Side-chain swaps in a nanobody against a bacterial HTH marR-type domain-containing protein

The target is a bacterial HTH marR-type domain-containing protein: MSEPPPEPTSIGTWAKRYYYANRAAVEAVLRPHGLGSTQWAVLYELTTSGPTSQRDLGRVLHIERASLSGVVATLVRKGLVEQTPSETDQRQRLVMLTDAGRSVWKKLPDPFAEVRTVALEGVDAGEVATAIRVLERATAQVERHSFG

The starting binder is a nanobody, numbered sequentially along its chain: QVQLVESGGGPVEAGGSLRLSCAASGRTFSDYNVAWFRQAPGKEREFLSVLKGLILSTSIADSVKGRFTMSRDPAKITVYLQMNGLKPEDTAVYYCAAVDPNSMYSLRDPDNYKDWGQGTQVTVSS

Predicted structure:
């Protein structure tokens, strides 16, 4: 007589739970600074890559066009970014940091580093590396596989 | 600190393709910023692409957009630069560079990278 193996705890369930916990924590770190996580992501992209079109921002950050437009408008209203016509394509507007945006950015904490420190306190580095490897490999195998 | 080793360079005819590899030892690339630069004789290092580990996004220089793509092997600590439609002006030493996930600086500036490979030569003949 054999029992079926116990159903394993889904890594997908815990990946999703951690994603939302992490996002909420990042939002909490940013809240005293008057920023949302999407606003932070735009400032991050402009800092690390320089002036960027809204189209490219949406693509790189995986943000829908309408949502991104609202975020950029808010950052413009806050004086943190500005838009200028692209020299190479007049139909595109480049989003870039203002001096005020650069000044705010320099004062911000790194919210991902802060949350990571809390999340991984007491967790062995080898276990962290294993978890990352498992999730990356599983994601790639699912993406490559043809599910009818 | 990570040690980086580029490979995959060599001679190639104009219009051809190459895939460069950058292998790391000592640490994973999972959250590091990893970039490709090149340096032609007598010129300064030119930014080509960066994979931003924190958000898993890729940025590519306009000069090579549409011809070069960057990717990584999730089962290995290796990143790749796929180069298509190669031209003689792509002849250069190609370097990979890495910096920890401190994301407060421009990643297009080679001075903001701490770890560099020794480079791999790409030579594109007419």

All structures and binding effects described here come from computation, not from experiment.

The first variant puts arginine in place of both Lys52 and Met104. In CDR2, Lys52 forms a salt bridge with target Glu45 and hydrogen bonds with Thr48 and Ser49; in CDR3, Met104 rests against target Trp105 and Asp110. Predicted affinity is lower than for the starting design, which remains the reference, the best design so far. No reliable pose emerges, so disruption of the Lys52 network is only a possible cause.

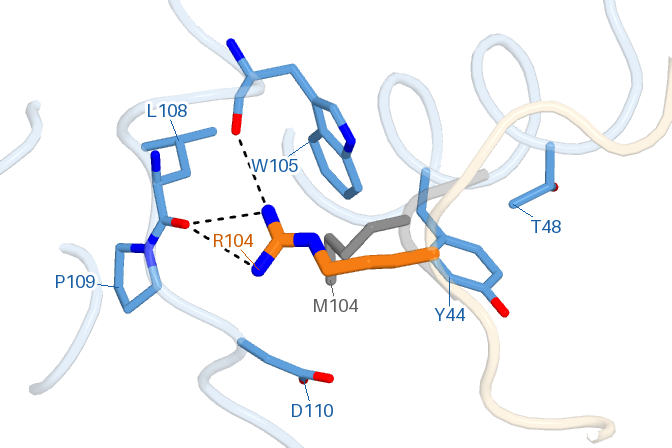
Arginine (orange) in place of Met104 (gray), with target Trp105 and Asp110 (blue). In every panel, a dashed line is a polar contact in that particular model; some don't hold up in repeat predictions, and the text doesn't count them.

The next variant has asparagine in place of Ser30 (CDR1), which grazes target Ile132 and Glu136, and aspartate in place of Ser103 (CDR3), which grazes target Tyr44 and Thr48. The pair is expected to hurt greatly. The complex is too uncertain to show why.

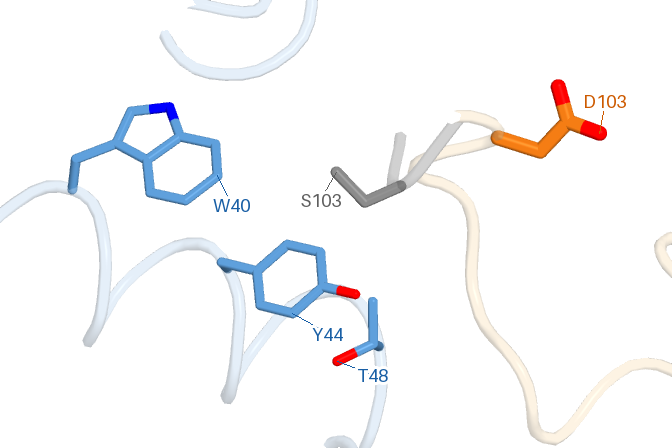
Aspartate in place of Ser103, with target Trp40, Tyr44 and Thr48.

In CDR3, tyrosine goes in place of Ser106, which brushes target Thr47 and Thr48, and glycine in place of Leu107, which lies against Thr48 and shares a backbone hydrogen bond with it. Predicted affinity is much lower. The binder cannot be placed confidently; glycine may loosen the loop, or tyrosine may crowd it.

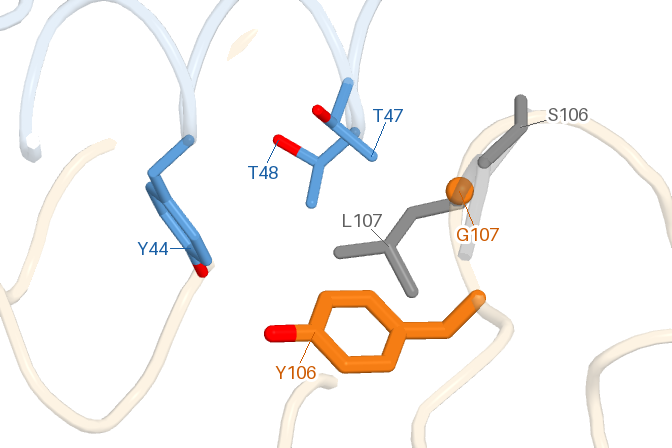
Tyrosine and glycine in place of Ser106 and Leu107, overlaid on the earlier pose beside target Thr47 and Thr48.

Tryptophan in place of Asp31 (CDR1), which has no steady contact, accompanies phenylalanine in place of Ile55 (CDR2), which touches target Tyr44. These swaps are expected to help greatly, and the variant becomes the reference. Trp31 meets target Val128, Ala129 and Ile132, while Phe55 reaches target Trp40, Ala41, Tyr44, Leu61 and Phe112. Both rings plausibly bury hydrophobic surface, though their contributions are not separated.

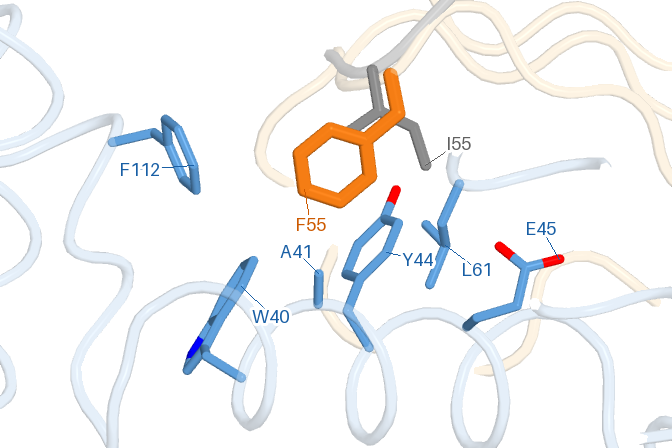
Phenylalanine in place of Ile55, with target Trp40, Tyr44, Leu61 and Phe112.

Threonine in place of both Ser59 and Ser103 comes with phenylalanine in place of Tyr105 and alanine in place of Leu107. Leu107 holds target Thr48, while the others skim target Tyr44 or Thr47 to Ser49. Predicted affinity is lower. Thr59 hydrogen-bonds to target Ser49 and Ala107 keeps the backbone bond, so the contacts leave the decline unexplained.

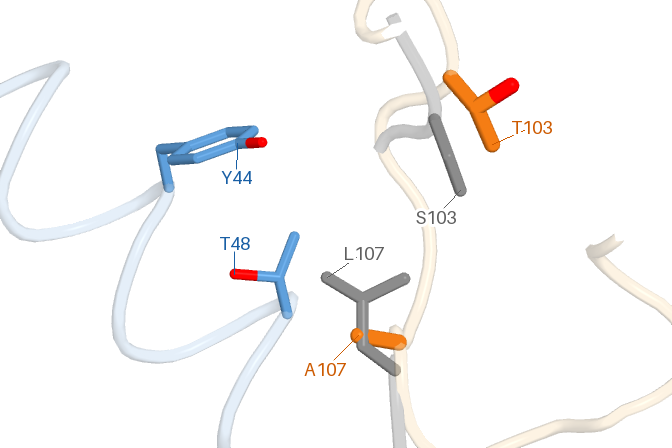
Alanine and threonine in place of Leu107 and Ser103, with target Tyr44 and Thr48.

Another variant places methionine in place of Phe55, on the target's hydrophobic patch around Trp40 and Tyr44, and histidine in place of Leu107, on target Thr48. This is expected to hurt badly. The pose shifts: His107 keeps its backbone bond, but Met55 only grazes target Val60 and His62, and binder Leu54 leaves the patch. A flexible chain probably substitutes poorly for the ring.

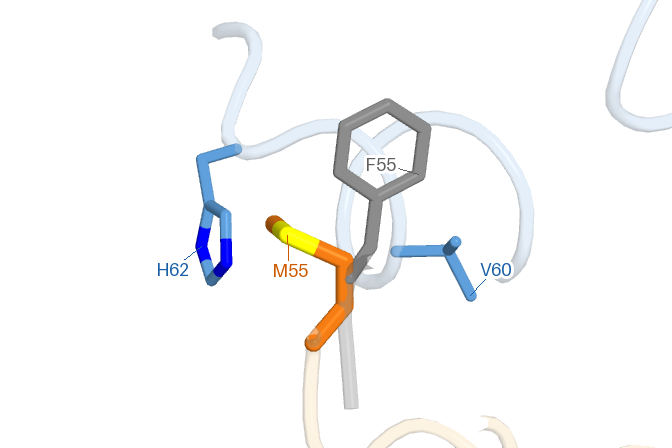
Methionine in place of Phe55, with the earlier binder overlaid on the new pose beside target Val60 and His62.

Next come threonine in place of Ser57, methionine in place of Pro101, arginine in place of Met104 and leucine in place of Tyr105. Ser57 touches target Val60, Met104 touches target Trp105, Pro109 and Asp110, and the other two skim the target's Tyr44 helix. Predicted affinity is higher, and all four swaps enter the reference. Arg104 forms a salt bridge with target Asp110 and lies against Trp40, Tyr44 and Trp105, while the others add no contacts. A cation suits such acidic and aromatic surroundings, but no swap can be credited alone.

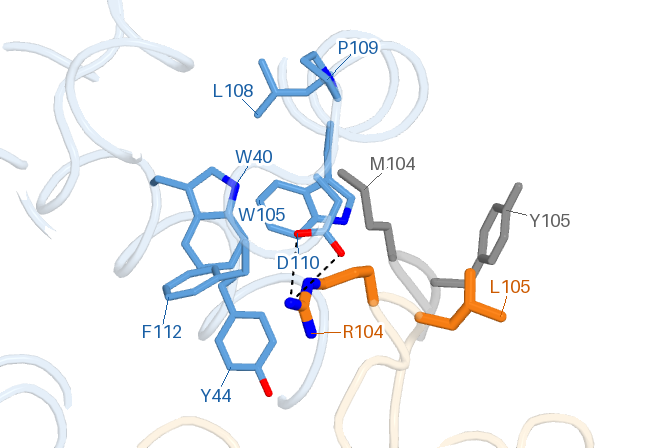
Arginine and leucine in place of Met104 and Tyr105, with target Trp40, Tyr44, Trp105 and Asp110.

Valine in place of Phe55, on the hydrophobic patch, is paired with lysine in place of Arg108, which touches target Ser49. Predicted affinity is far lower. Lys108 hydrogen-bonds to the Ser49 backbone, but Val55 reaches only target Tyr44, and binder Leu54 and Arg104 lose target Trp40. Valine seems too short to span the patch.

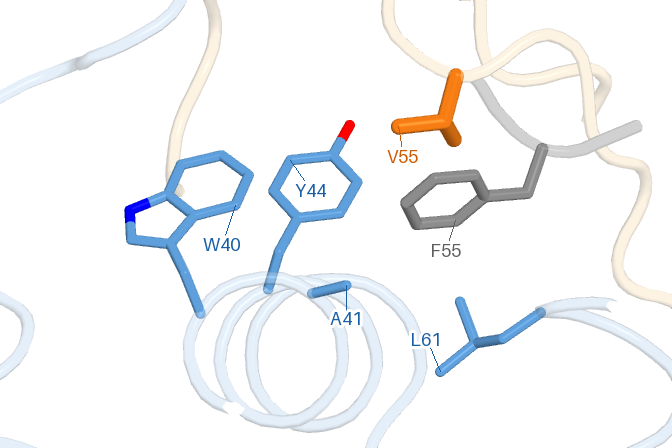
Valine in place of Phe55, with target Trp40, Ala41, Tyr44 and Leu61.

On the same patch, threonine goes in place of Phe55, together with arginine in place of Ser106, which brushes target Thr47 and Thr48. The combination is expected to hurt severely. Arg106 stays peripheral, Thr55 makes no lasting contact, and binder Leu54 and Arg104 again lose target Trp40. The ring may therefore support neighbouring contacts as well as its own.

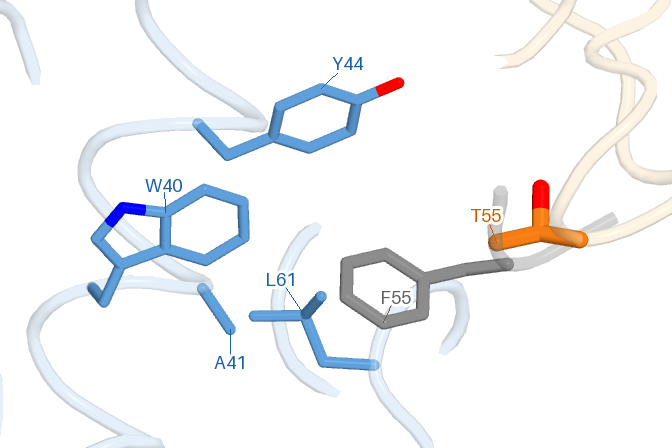
Threonine in place of Phe55, with target Trp40, Ala41, Tyr44 and Leu61.

Aspartate then stands in place of both Trp31, which rests on target Ile132, and Asn102, which grazes target Asp110 and Arg116. This is expected to help, and both swaps are carried forward. Asp31, the original residue, has no steady partner. Asp102 forms a salt bridge with target Arg116 despite the like charge of Asp110, binder Met101 settles against Arg116, and framework Arg72 pairs with target Glu136. These gains may outweigh the lost contacts, and Trp31 appears dispensable.

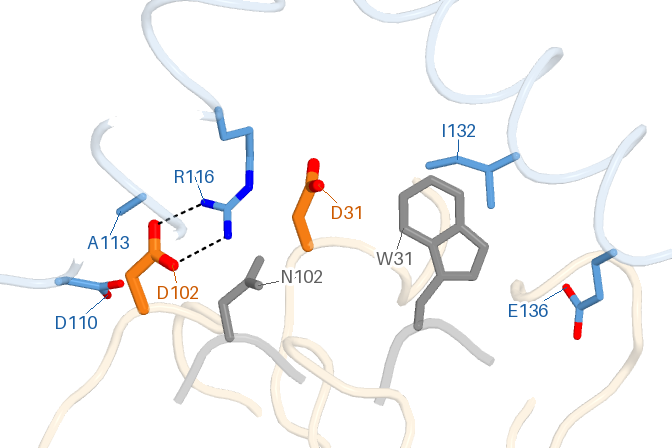
Aspartate in place of Asn102 and Trp31, with target Asp110, Arg116 and Ile132.

Arginine in place of Ser59, which hydrogen-bonds to target Ser49, joins leucine in place of Arg104, which bonds to the target backbone at Trp105 and Leu108. Predicted affinity is essentially unchanged, and the reference stays. Arg59 forms a salt bridge with target Glu45, and Leu104 lies against target Trp40, Tyr44, Trp105 and Asp110. These contacts may offset the lost hydrogen bonds.

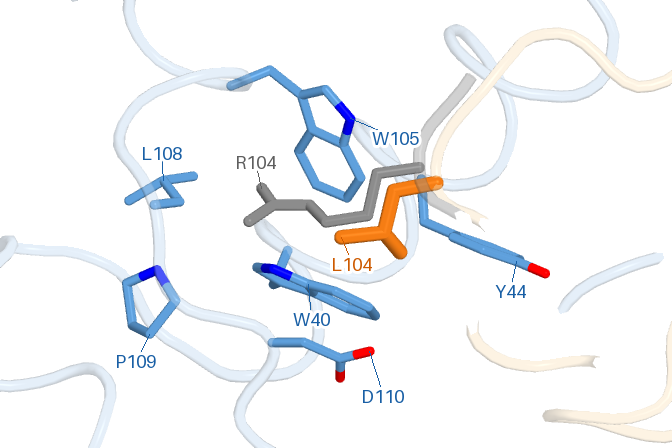
Leucine in place of Arg104, with target Trp40, Tyr44, Trp105 and Asp110.

Aspartate in place of Ser59 and asparagine in place of Leu107 alter the partners of target Ser49 and Thr48. They are expected neither to help nor to hurt, and are not kept. Both new residues preserve the hydrogen bonds, suggesting that position 107 does not strictly need a hydrophobic side chain.

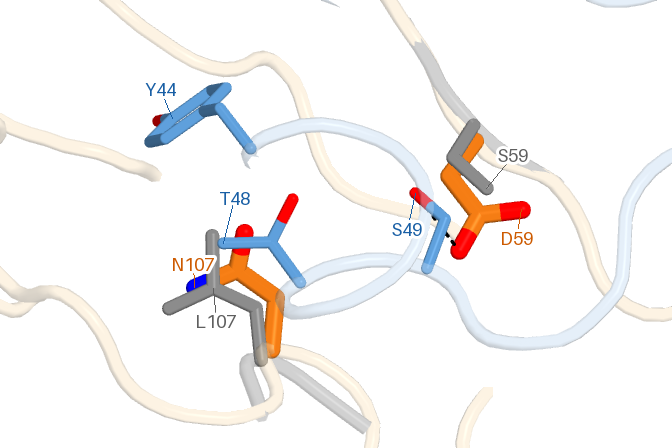
Asparagine and aspartate in place of Leu107 and Ser59, with target Thr48 and Ser49.

In CDR1, aspartate goes in place of Ser30 and serine in place of Asn33, which lightly touch target Ile132 and Tyr44 respectively. Predicted affinity is about the same, leaving the reference unchanged. Asp30 grazes target Ala129 and Ser33 has no steady partner, so little seems to be gained or lost.

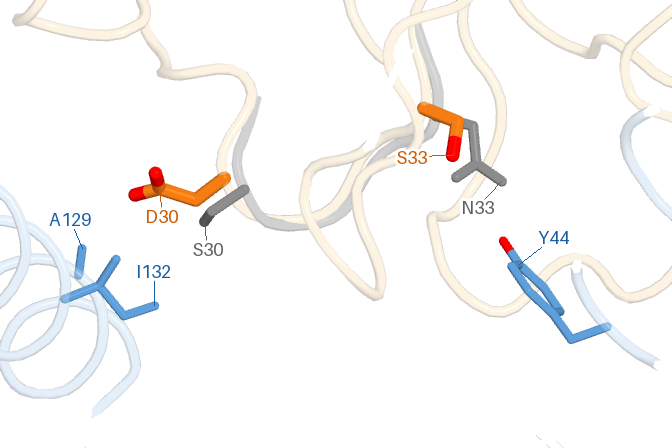
Aspartate and serine in place of Ser30 and Asn33, with target Tyr44, Ala129 and Ile132.

Glutamine in place of Asn33, beside target Tyr44, accompanies valine in place of Leu107, on target Thr48. Predicted affinity is much lower. Both positions keep their contacts, but binder Leu54, Phe55 and Lys65 lose target Tyr44, Ala41 and Asp56 respectively. The harm may be indirect, through altered seating of CDR2.

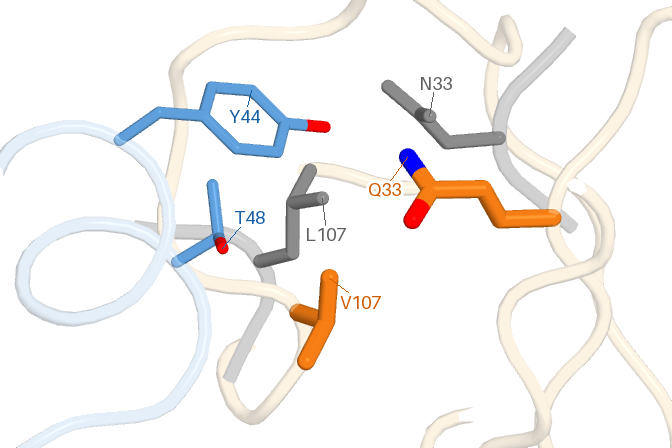
Valine and glutamine in place of Leu107 and Asn33, with target Tyr44 and Thr48.

A further variant carries isoleucine in place of Ser30, near target Ile132, and glutamate in place of Met101, which leans on target Arg116. It is expected to hurt. Ile30 meets target Ala129 and Glu101 forms a salt bridge with Arg116, so the contacts offer no clear explanation. Another acid beside binder Asp102 may be costly.

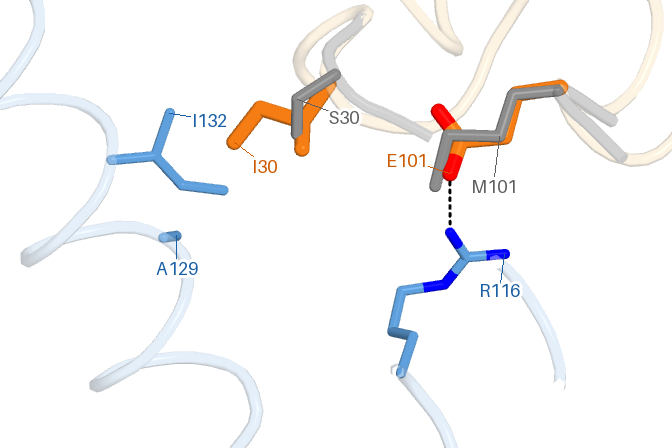
Glutamate and isoleucine in place of Met101 and Ser30, with target Arg116, Ala129 and Ile132.

Tyrosine in place of Met101, on target Arg116, comes with serine in place of Leu107, on target Thr48. Predicted affinity is lower. Ser107 keeps the backbone bond, and Tyr101 engages target Tyr44 and Asp110. However, binder Asp102 loses its salt bridge to Arg116, which may cost more than tyrosine adds.

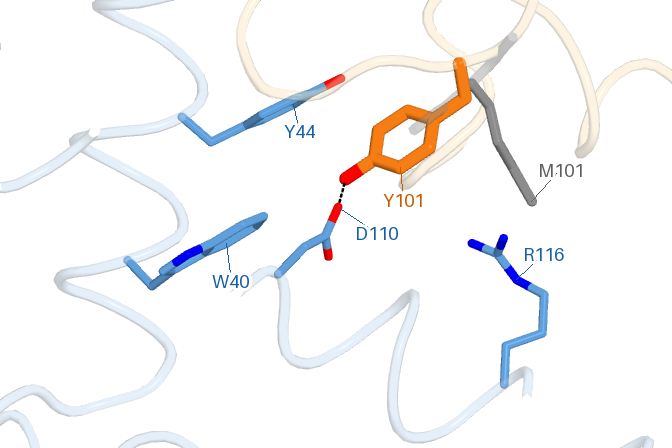
Tyrosine in place of Met101, with target Tyr44, Asp110 and Arg116.

Lysine in place of Ser30 and threonine in place of Ser103 change residues that skim target Ile132 and Tyr44. The swaps are expected to hurt. Lys30 rests on Ile132 and Thr103 meets target Trp40, Tyr44 and Asp110, but binder Met101 and Asp102 both release target Arg116. Again, CDR3 seems to exchange a valuable contact for lesser ones.

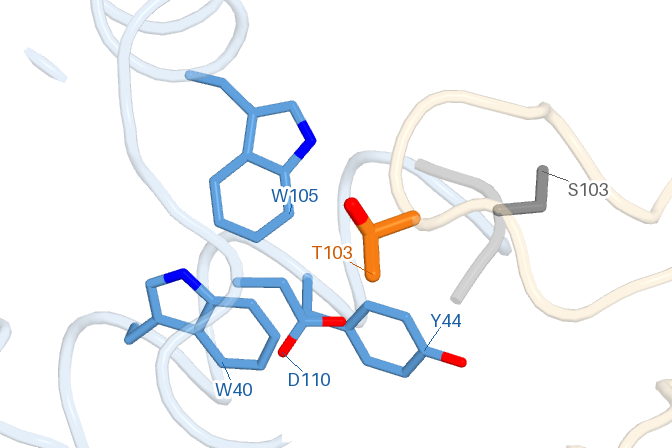
Threonine in place of Ser103, with target Trp40, Tyr44, Trp105 and Asp110.

The best design overall differs from the start by Phe55, Thr57, Met101, Asp102, Arg104 and Leu105. Its interface is confidently modelled, and its predicted affinity is far higher: QVQLVESGGGPVEAGGSLRLSCAASGRTFSDYNVAWFRQAPGKEREFLSVLKGLFLTTSIADSVKGRFTMSRDPAKITVYLQMNGLKPEDTAVYYCAAVDMDSRLSLRDPDNYKDWGQGTQVTVSS

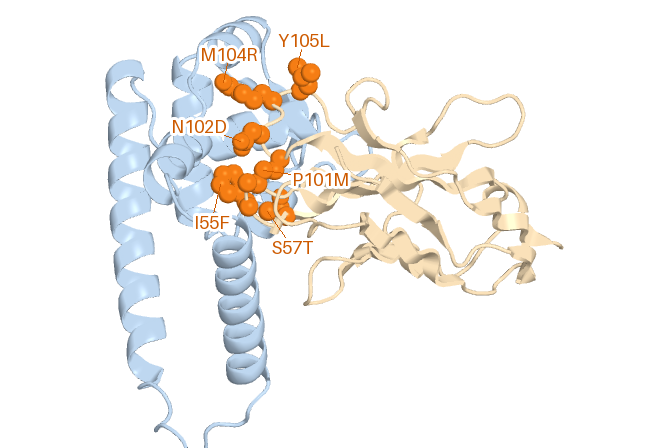
The final complex, with the target pale blue, the binder pale orange and side chains changed from the start as orange spheres.

The predictions favor an aromatic ring at binder position 55, beside Leu54, covering the target's hydrophobic patch around Trp40, Tyr44 and Phe112. In CDR3, they favor methionine at 101 and an acid at 102 against target Arg116, and a sizeable side chain such as arginine or leucine at 104 against target Trp105. The best design also retains Lys52 opposite target Glu45 and the backbone bond from position 107 to target Thr48.

The predictions weigh against smaller or non-aromatic residues at 55, and against new CDR3 contacts made at the expense of target Arg116. Serine is the safest choice at binder position 103 and leucine at 107, although asparagine appears tolerated at the latter. Because every variant combines swaps, these preferences remain inferences.